# A nanobody against an Acidobacteriota carrier domain

A lone phenylalanine is the only aromatic residue at this site on a carrier domain-containing protein from an Acidobacteriota bacterium. It shares a mostly helical surface with methionines, leucines and a valine, bordered by acidic residues. Every structure and binding effect described here is calculated, with no measurement behind it.

Target sequence: MHECNAKDLRDFLNLYLAEKLQADGRSFPDDFGDSCDLLLSGVIDSLGLVELMTALQERCGREIDFDALDPEQMTKVGPLCDFVADQMERFPSSEKLAISGGSLLA

Starting nanobody: EVQLVESGGGLVRAGGSLRLSCAASLRTSNLRVIFMGWFRQDPGKEREFVAAITGSRGKTSYPDSVKGRFTISKDNARNAVYLQMNNLKPEDTAVYYCAVFGQIRGELRIYIYWGQGTQVTVSS

Numbering runs sequentially along each chain, without an antibody scheme. In the starting model, the nanobody's CDR1 lies against target M53, F66 and M74, its CDR2 follows target D67 to E72, and its CDR3 covers target L49 to I64. Each round mutates the best design so far, and mutations are carried forward only if they improve on it.

## Round 1: I104Y+R109L

I104Y+R109L against the starting design: predicted binding is weaker. In CDR3, position 104 only grazes target E63 with either side chain, and L109 rests on target T54 as the arginine did. Nearby, the nanobody's Q103 loses its hydrogen bond to the backbone of target I64. That loss may outweigh a new contact between nanobody A52 and target P71.

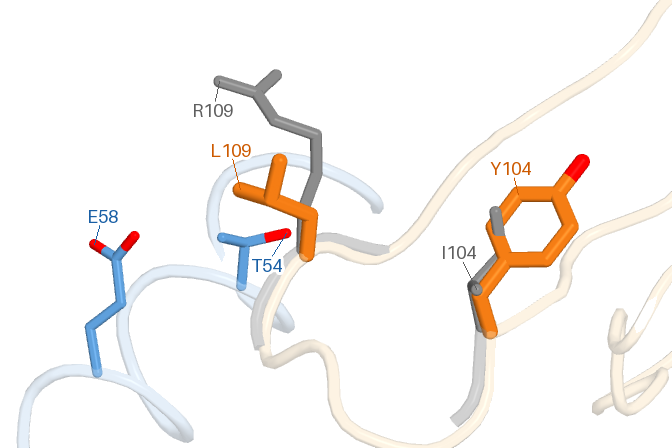
R109L and I104Y near target T54 and E58, with old side chains in gray, new ones in orange and target residues in blue. Here and below, any dashes link polar atoms that lie close in one sampled model; the description keeps to bonds found in a majority of the models.

## Round 2: F101Y+R109Q

With F101Y+R109Q, the models suggest binding would improve. Both positions are in CDR3. Y101 keeps the ring's packing on target L49 and V50 and adds a hydrogen bond to the backbone of target S46. Q109 hydrogen-bonds to target T54, which the arginine merely leaned on. Either new bond could account for the gain, and both mutations are carried forward.

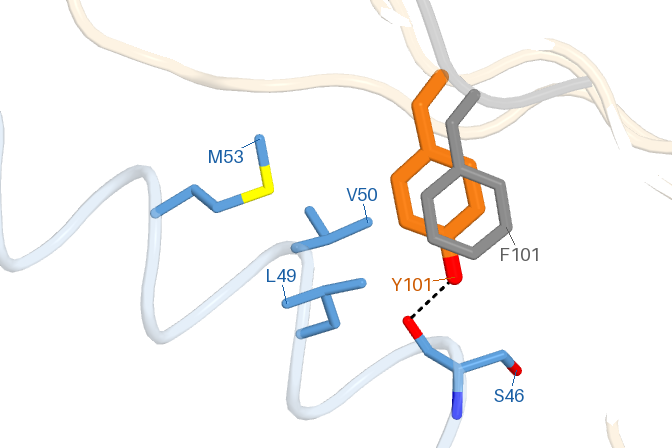
F101Y with target S46, L49, V50 and M53.

## Round 3: R57G+Q103F

A first look at R57G+Q103F: it seems to hurt predicted binding badly, and the nanobody has no reliable placement. R57 in CDR2 had bonded to the backbone of target A68 and formed a salt bridge with target D70. Q103 had hydrogen-bonded to target Q57 and the I64 backbone. Neither glycine nor phenylalanine can supply those polar side-chain interactions, which plausibly explains the collapse.

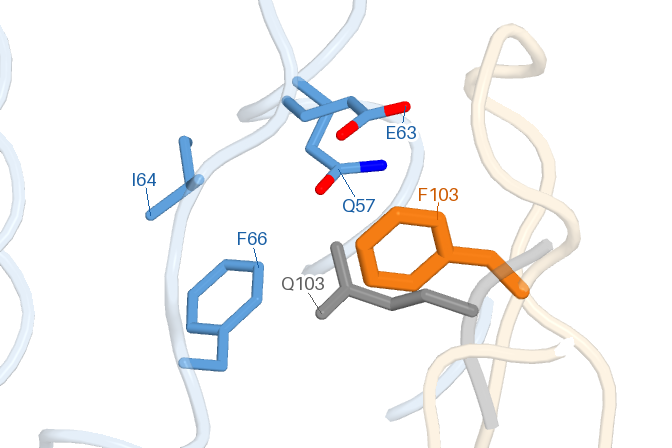
Q103F with target Q57, E63, I64 and F66.

## Round 4: R32V

R32V comes out weaker than the best design so far in the prediction. Here the CDR1 arginine only brushes target I99 and S100, near the C-terminus, and valine packs on I99. Elsewhere, nanobody F49 leaves target L40 and nanobody R57 loses its salt bridge to target D70. The cost may therefore be indirect.

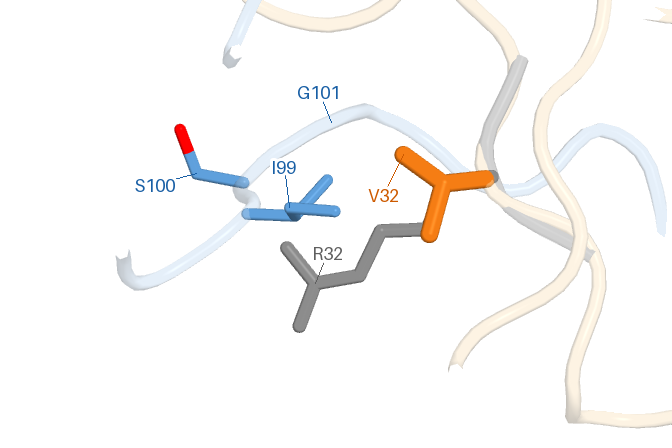
R32V with target I99, S100 and G101.

## Round 5: I34K+R57S

Were I34K+R57S made, binding would be expected to suffer severely; the calculation settles on no dependable complex. I34 in CDR1 had nestled against target M53, F66 and M74, an unwelcoming place for a lysine's charge. Serine at 57 is uncharged and cannot replace the salt bridge to target D70. Either change could be enough.

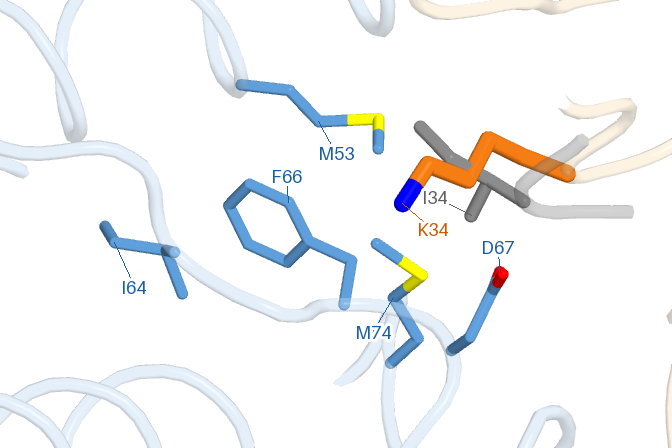
I34K with target M53, I64, F66, D67 and M74.

## Round 6: G55Y+I110H

G55Y+I110H appears very damaging to predicted binding, leaving the docking uncertain. I110 in CDR3 had packed on target V50, M53 and F66, with its backbone hydrogen-bonded to target T54. A polar imidazole probably suits that greasy surface poorly. G55 in CDR2 had only skimmed target D67 and L104, but a tyrosine there might crowd or reshape the loop.

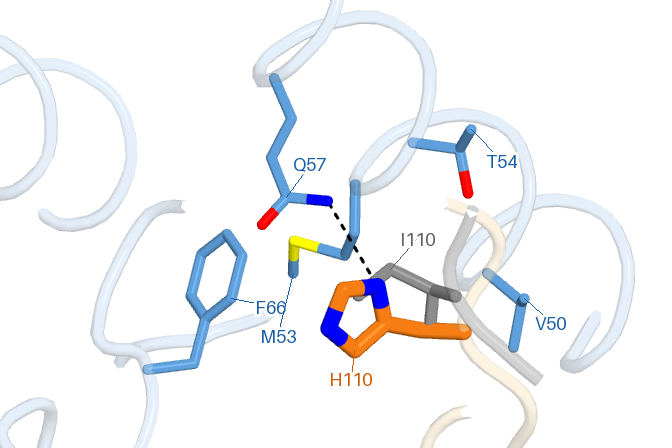
I110H with target V50, M53, T54, Q57 and F66.

## Round 7: I34L

I34L versus the best design so far: much weaker computed binding. Leucine still touches target F66 but gives up target M53 and M74. The two side chains have the same size and similar hydrophobicity, so shape is the likely issue. Isoleucine branches next to the backbone, and that seems to fit this patch better.

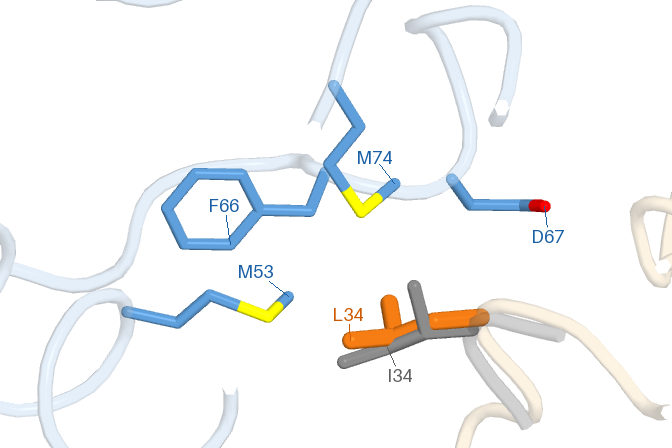
I34L with target M53, F66, D67 and M74.

## Round 8: S56G+Y101S

If S56G+Y101S were introduced, predicted binding would fall sharply, with no trustworthy binding mode remaining. S56 in CDR2 had hydrogen-bonded to target D67 through both side chain and backbone, and glycine lacks the hydroxyl. Serine at 101 removes the ring that covered target L49 and V50, and is probably too short to reach target S46.

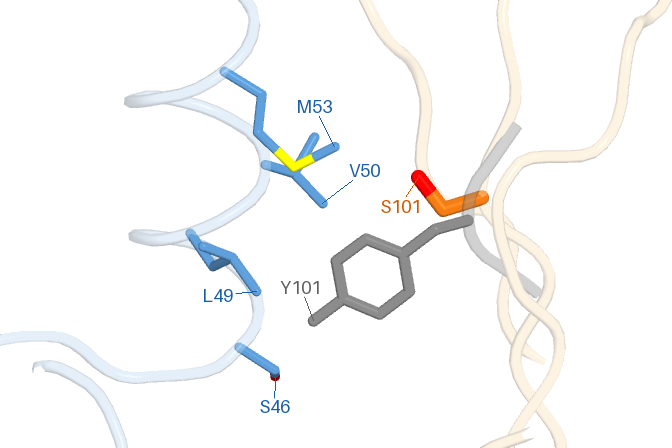
Y101S with target S46, L49, V50 and M53.

## Round 9: I110L

On inspection, I110L seems to hurt modelled binding. Leucine keeps target M53, F66 and the backbone bond to target T54, but trades target V50 for Q57. Elsewhere, nanobody I112 gains target S46 while nanobody F49 loses target L40. Moving the branch point apparently shifts the side chain from a nonpolar partner toward a polar one.

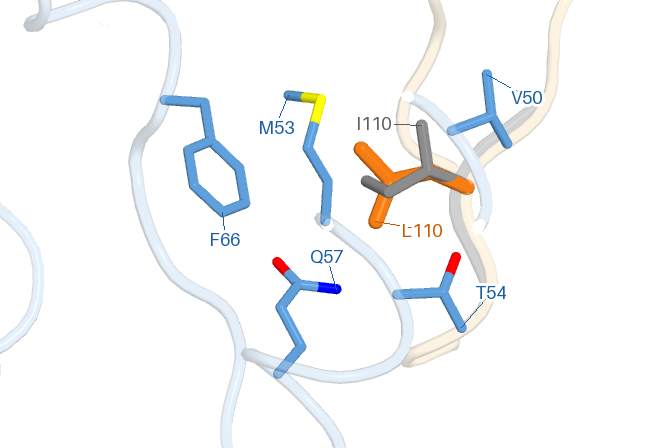
I110L with target V50, M53, T54, Q57 and F66.

## Round 10: S56V+Q109L

Set against the best design so far, S56V+Q109L is predicted to be far weaker. V56 loses the hydrogen bonding to target D67, and L109 loses it to target T54; both are left hardly touching the target. Nanobody R57 also lets go of the target A68 backbone. Greasy side chains seem poor substitutes at these polar spots, though their separate costs are unknown.

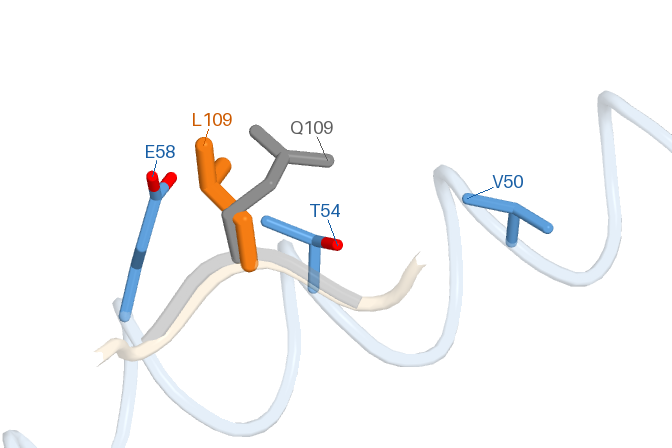
Q109L with target V50, T54 and E58.

## Round 11: S61H

With S61H, the calculations say binding would probably improve. The CDR2 serine simply rested on target P71 and E72. Histidine keeps those contacts, packs on target L40, and hydrogen-bonds to target D37 and T75; nanobody P63 also meets L40. A larger ring with polar nitrogens seems well matched to this mixed surface. H61 is carried forward.

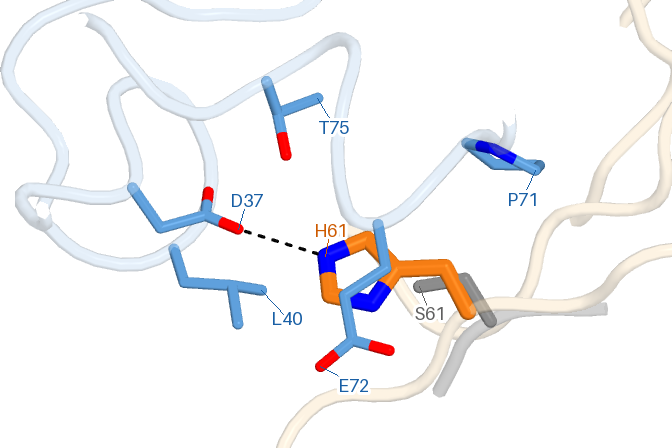
S61H with target D37, L40, P71, E72 and T75.

## Round 12: Q109R+I110P

Q109R+I110P looks very harmful to predicted binding, and no convincing complex emerges. Arginine replaces the glutamine that bonded to target T54, although the starting design docked with arginine there. Proline is thus the likelier culprit: it has no backbone NH, restricts the loop, and is unlikely to cover target V50, M53 and F66 as isoleucine did.

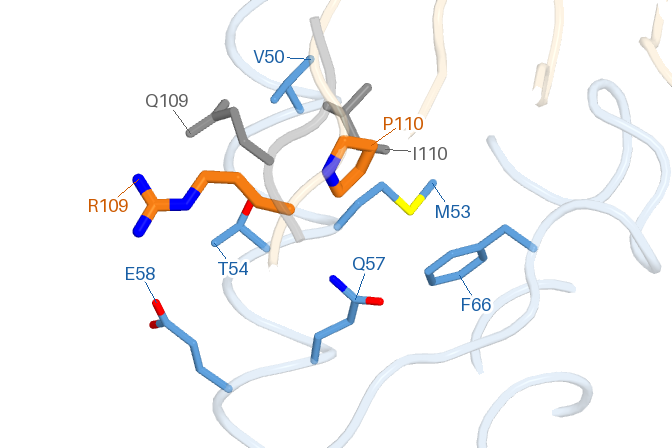
I110P and Q109R with target V50, M53, T54, Q57, E58 and F66.

## Round 13: Y101F+I112A

Y101F+I112A compared with the best design so far: weaker in the models. F101 packs on target S46, L49 and V50 but cannot hydrogen-bond, and A112 in CDR3 all but loses target V50. Nanobody I110 gains packing on target T54, while H61 loses its bond to target T75. The result fits a useful tyrosine hydroxyl without isolating it.

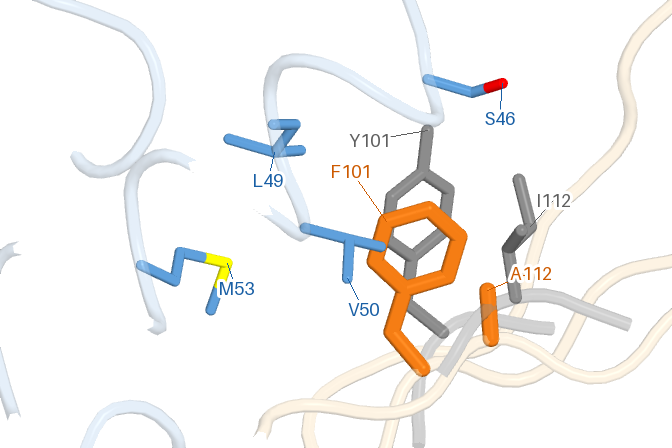
Y101F and I112A with target S46, L49, V50 and M53.

## Round 14: Y111S

Making Y111S would be expected to compromise binding. This CDR3 position has only a glancing contact with target V50 before and after, so the interface does not explain the loss. The tyrosine may help support the loop itself.

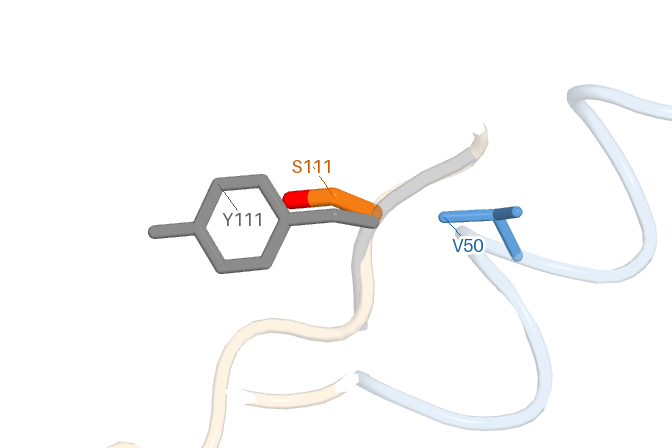
Y111S with target V50.

## Round 15: S56K

At first pass, S56K seems neutral for predicted binding. In the current model S56 only grazes target D67, whereas lysine forms a salt bridge with it. The cost of desolvating the charges and ordering a flexible side chain may cancel the benefit. The serine stays.

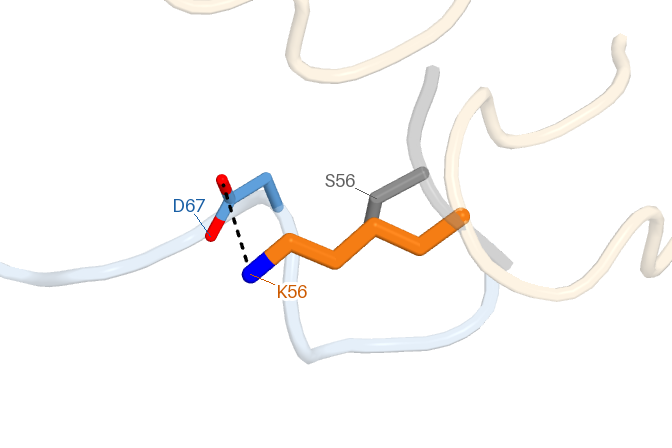
S56K with target D67.

## Round 16: L31I+T54S

L31I+T54S against the best design so far: predicted binding is stronger. Position 31 in CDR1 makes no consistent target contact with either residue, and the nanobody's S54 in CDR2 packs on target P71 just as threonine did. The contacts offer no explanation, though a subtle change in loop shape is possible. Both mutations are carried forward.

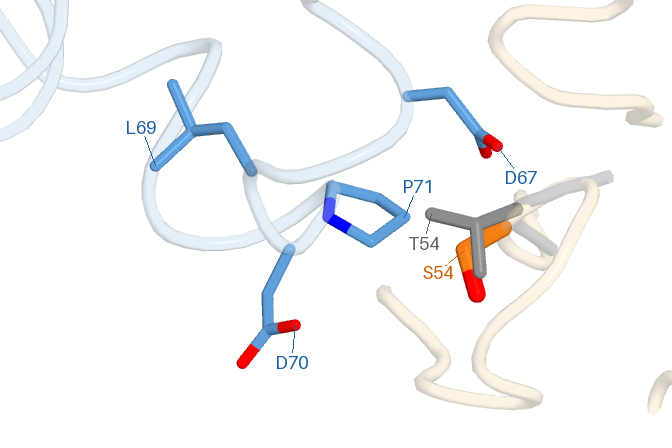
T54S with target D67, L69, D70 and P71.

## Round 17: S54H+H61K

If S54H+H61K were made, modelled binding would probably weaken. H54 adds hydrogen bonding to target D67, whose backbone also picks up nanobody R57. K61 forms salt bridges with target D37 and E72 and keeps target L40, P71 and T75. However, nanobody A52 loses target P71 and Y101 loses target M53. The new polar interactions may not repay that lost packing.

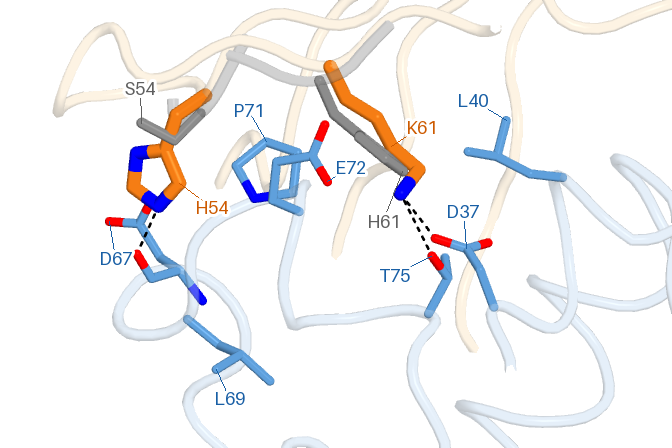
H61K and S54H with target D37, L40, D67, L69, P71, E72 and T75.

## Round 18: I53R+I104W

I53R+I104W seems to reduce predicted binding. Position 53 in CDR2 stays at the fringe of target P71, and position 104 at the fringe of target E63. Nanobody R32 even gains a hydrogen bond to the target I64 backbone. These contacts do not account for the decline, which could arise within the nanobody.

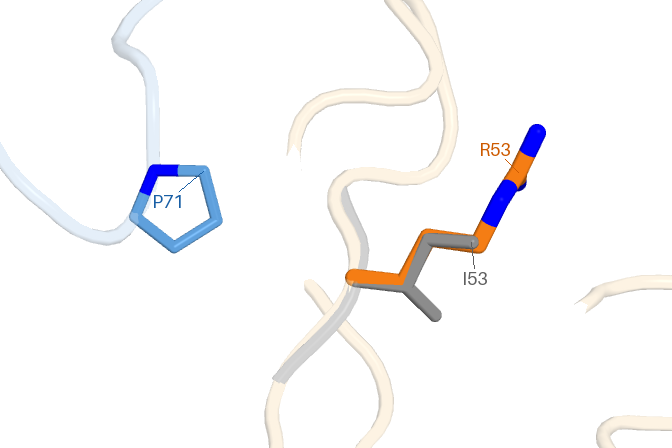
I53R with target P71.

## Round 19: Q103I+I112W

Relative to the best design so far, Q103I+I112W is computed to be much weaker, with no credible docked arrangement. Q103 had hydrogen-bonded to target Q57 and packed on target E63, and isoleucine cannot make that bond. Tryptophan may also be too bulky where I112 sat against target V50.

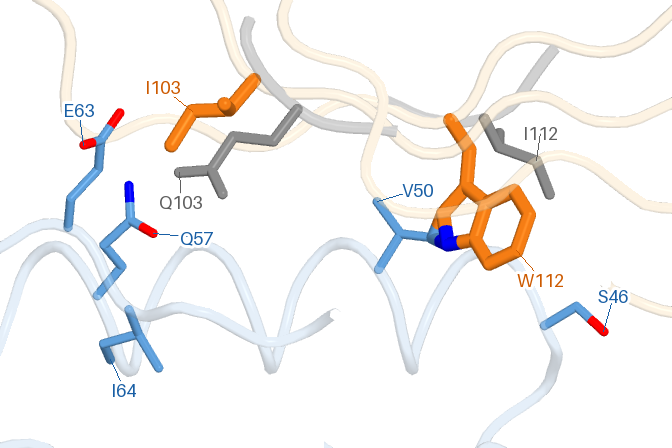
I112W and Q103I with target S46, V50, Q57, E63 and I64.

## What this target wants

The best design overall comes from round 16 and carries L31I+T54S+S61H+F101Y+R109Q. Its predicted binding is far better than that of the starting nanobody, and its interface is modelled with confidence.

Final nanobody: EVQLVESGGGLVRAGGSLRLSCAASLRTSNIRVIFMGWFRQDPGKEREFVAAISGSRGKTHYPDSVKGRFTISKDNARNAVYLQMNNLKPEDTAVYYCAVYGQIRGELQIYIYWGQGTQVTVSS

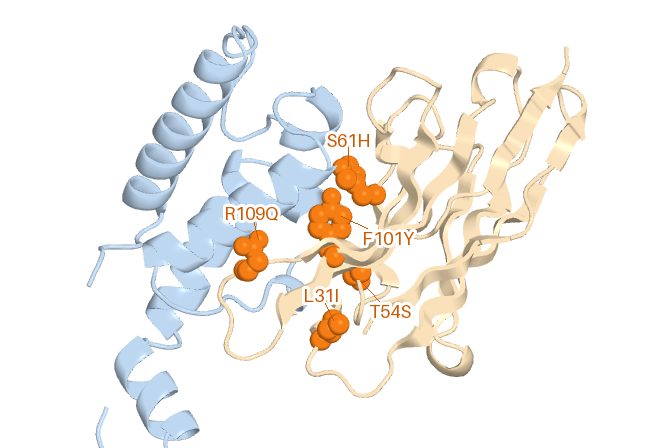
The whole final complex, with the target in pale blue, the nanobody in pale orange and side chains that differ from the start as orange spheres.

The predictions favor a closely fitted hydrophobic center over target L49, V50, M53, F66 and M74. Isoleucine suits nanobody positions 34 and 110, where even leucine does worse. Tyrosine at 101 combines packing with a bond to the target S46 backbone, and I112 covers target V50.

Around that center, the models favor well-placed polar groups. The clearest case is nanobody H61, reaching target D37 and T75. Nanobody Q103 pairs with target Q57, Q109 with target T54, and R57 with target D70, though those positions were only mutated alongside others. Position 56 accepts serine or lysine opposite target D67. R32, which finally pairs with target E63 and D65, is preferred to valine, and Y111 is worth keeping despite its slight contact.

The predictions argue against charged or polar residues or proline in the hydrophobic center, greasy replacements for the hydrogen-bonding residues, and extra bulk at the fringe. Added salt bridges bring no computed gain in this series, even on so acidic a surface.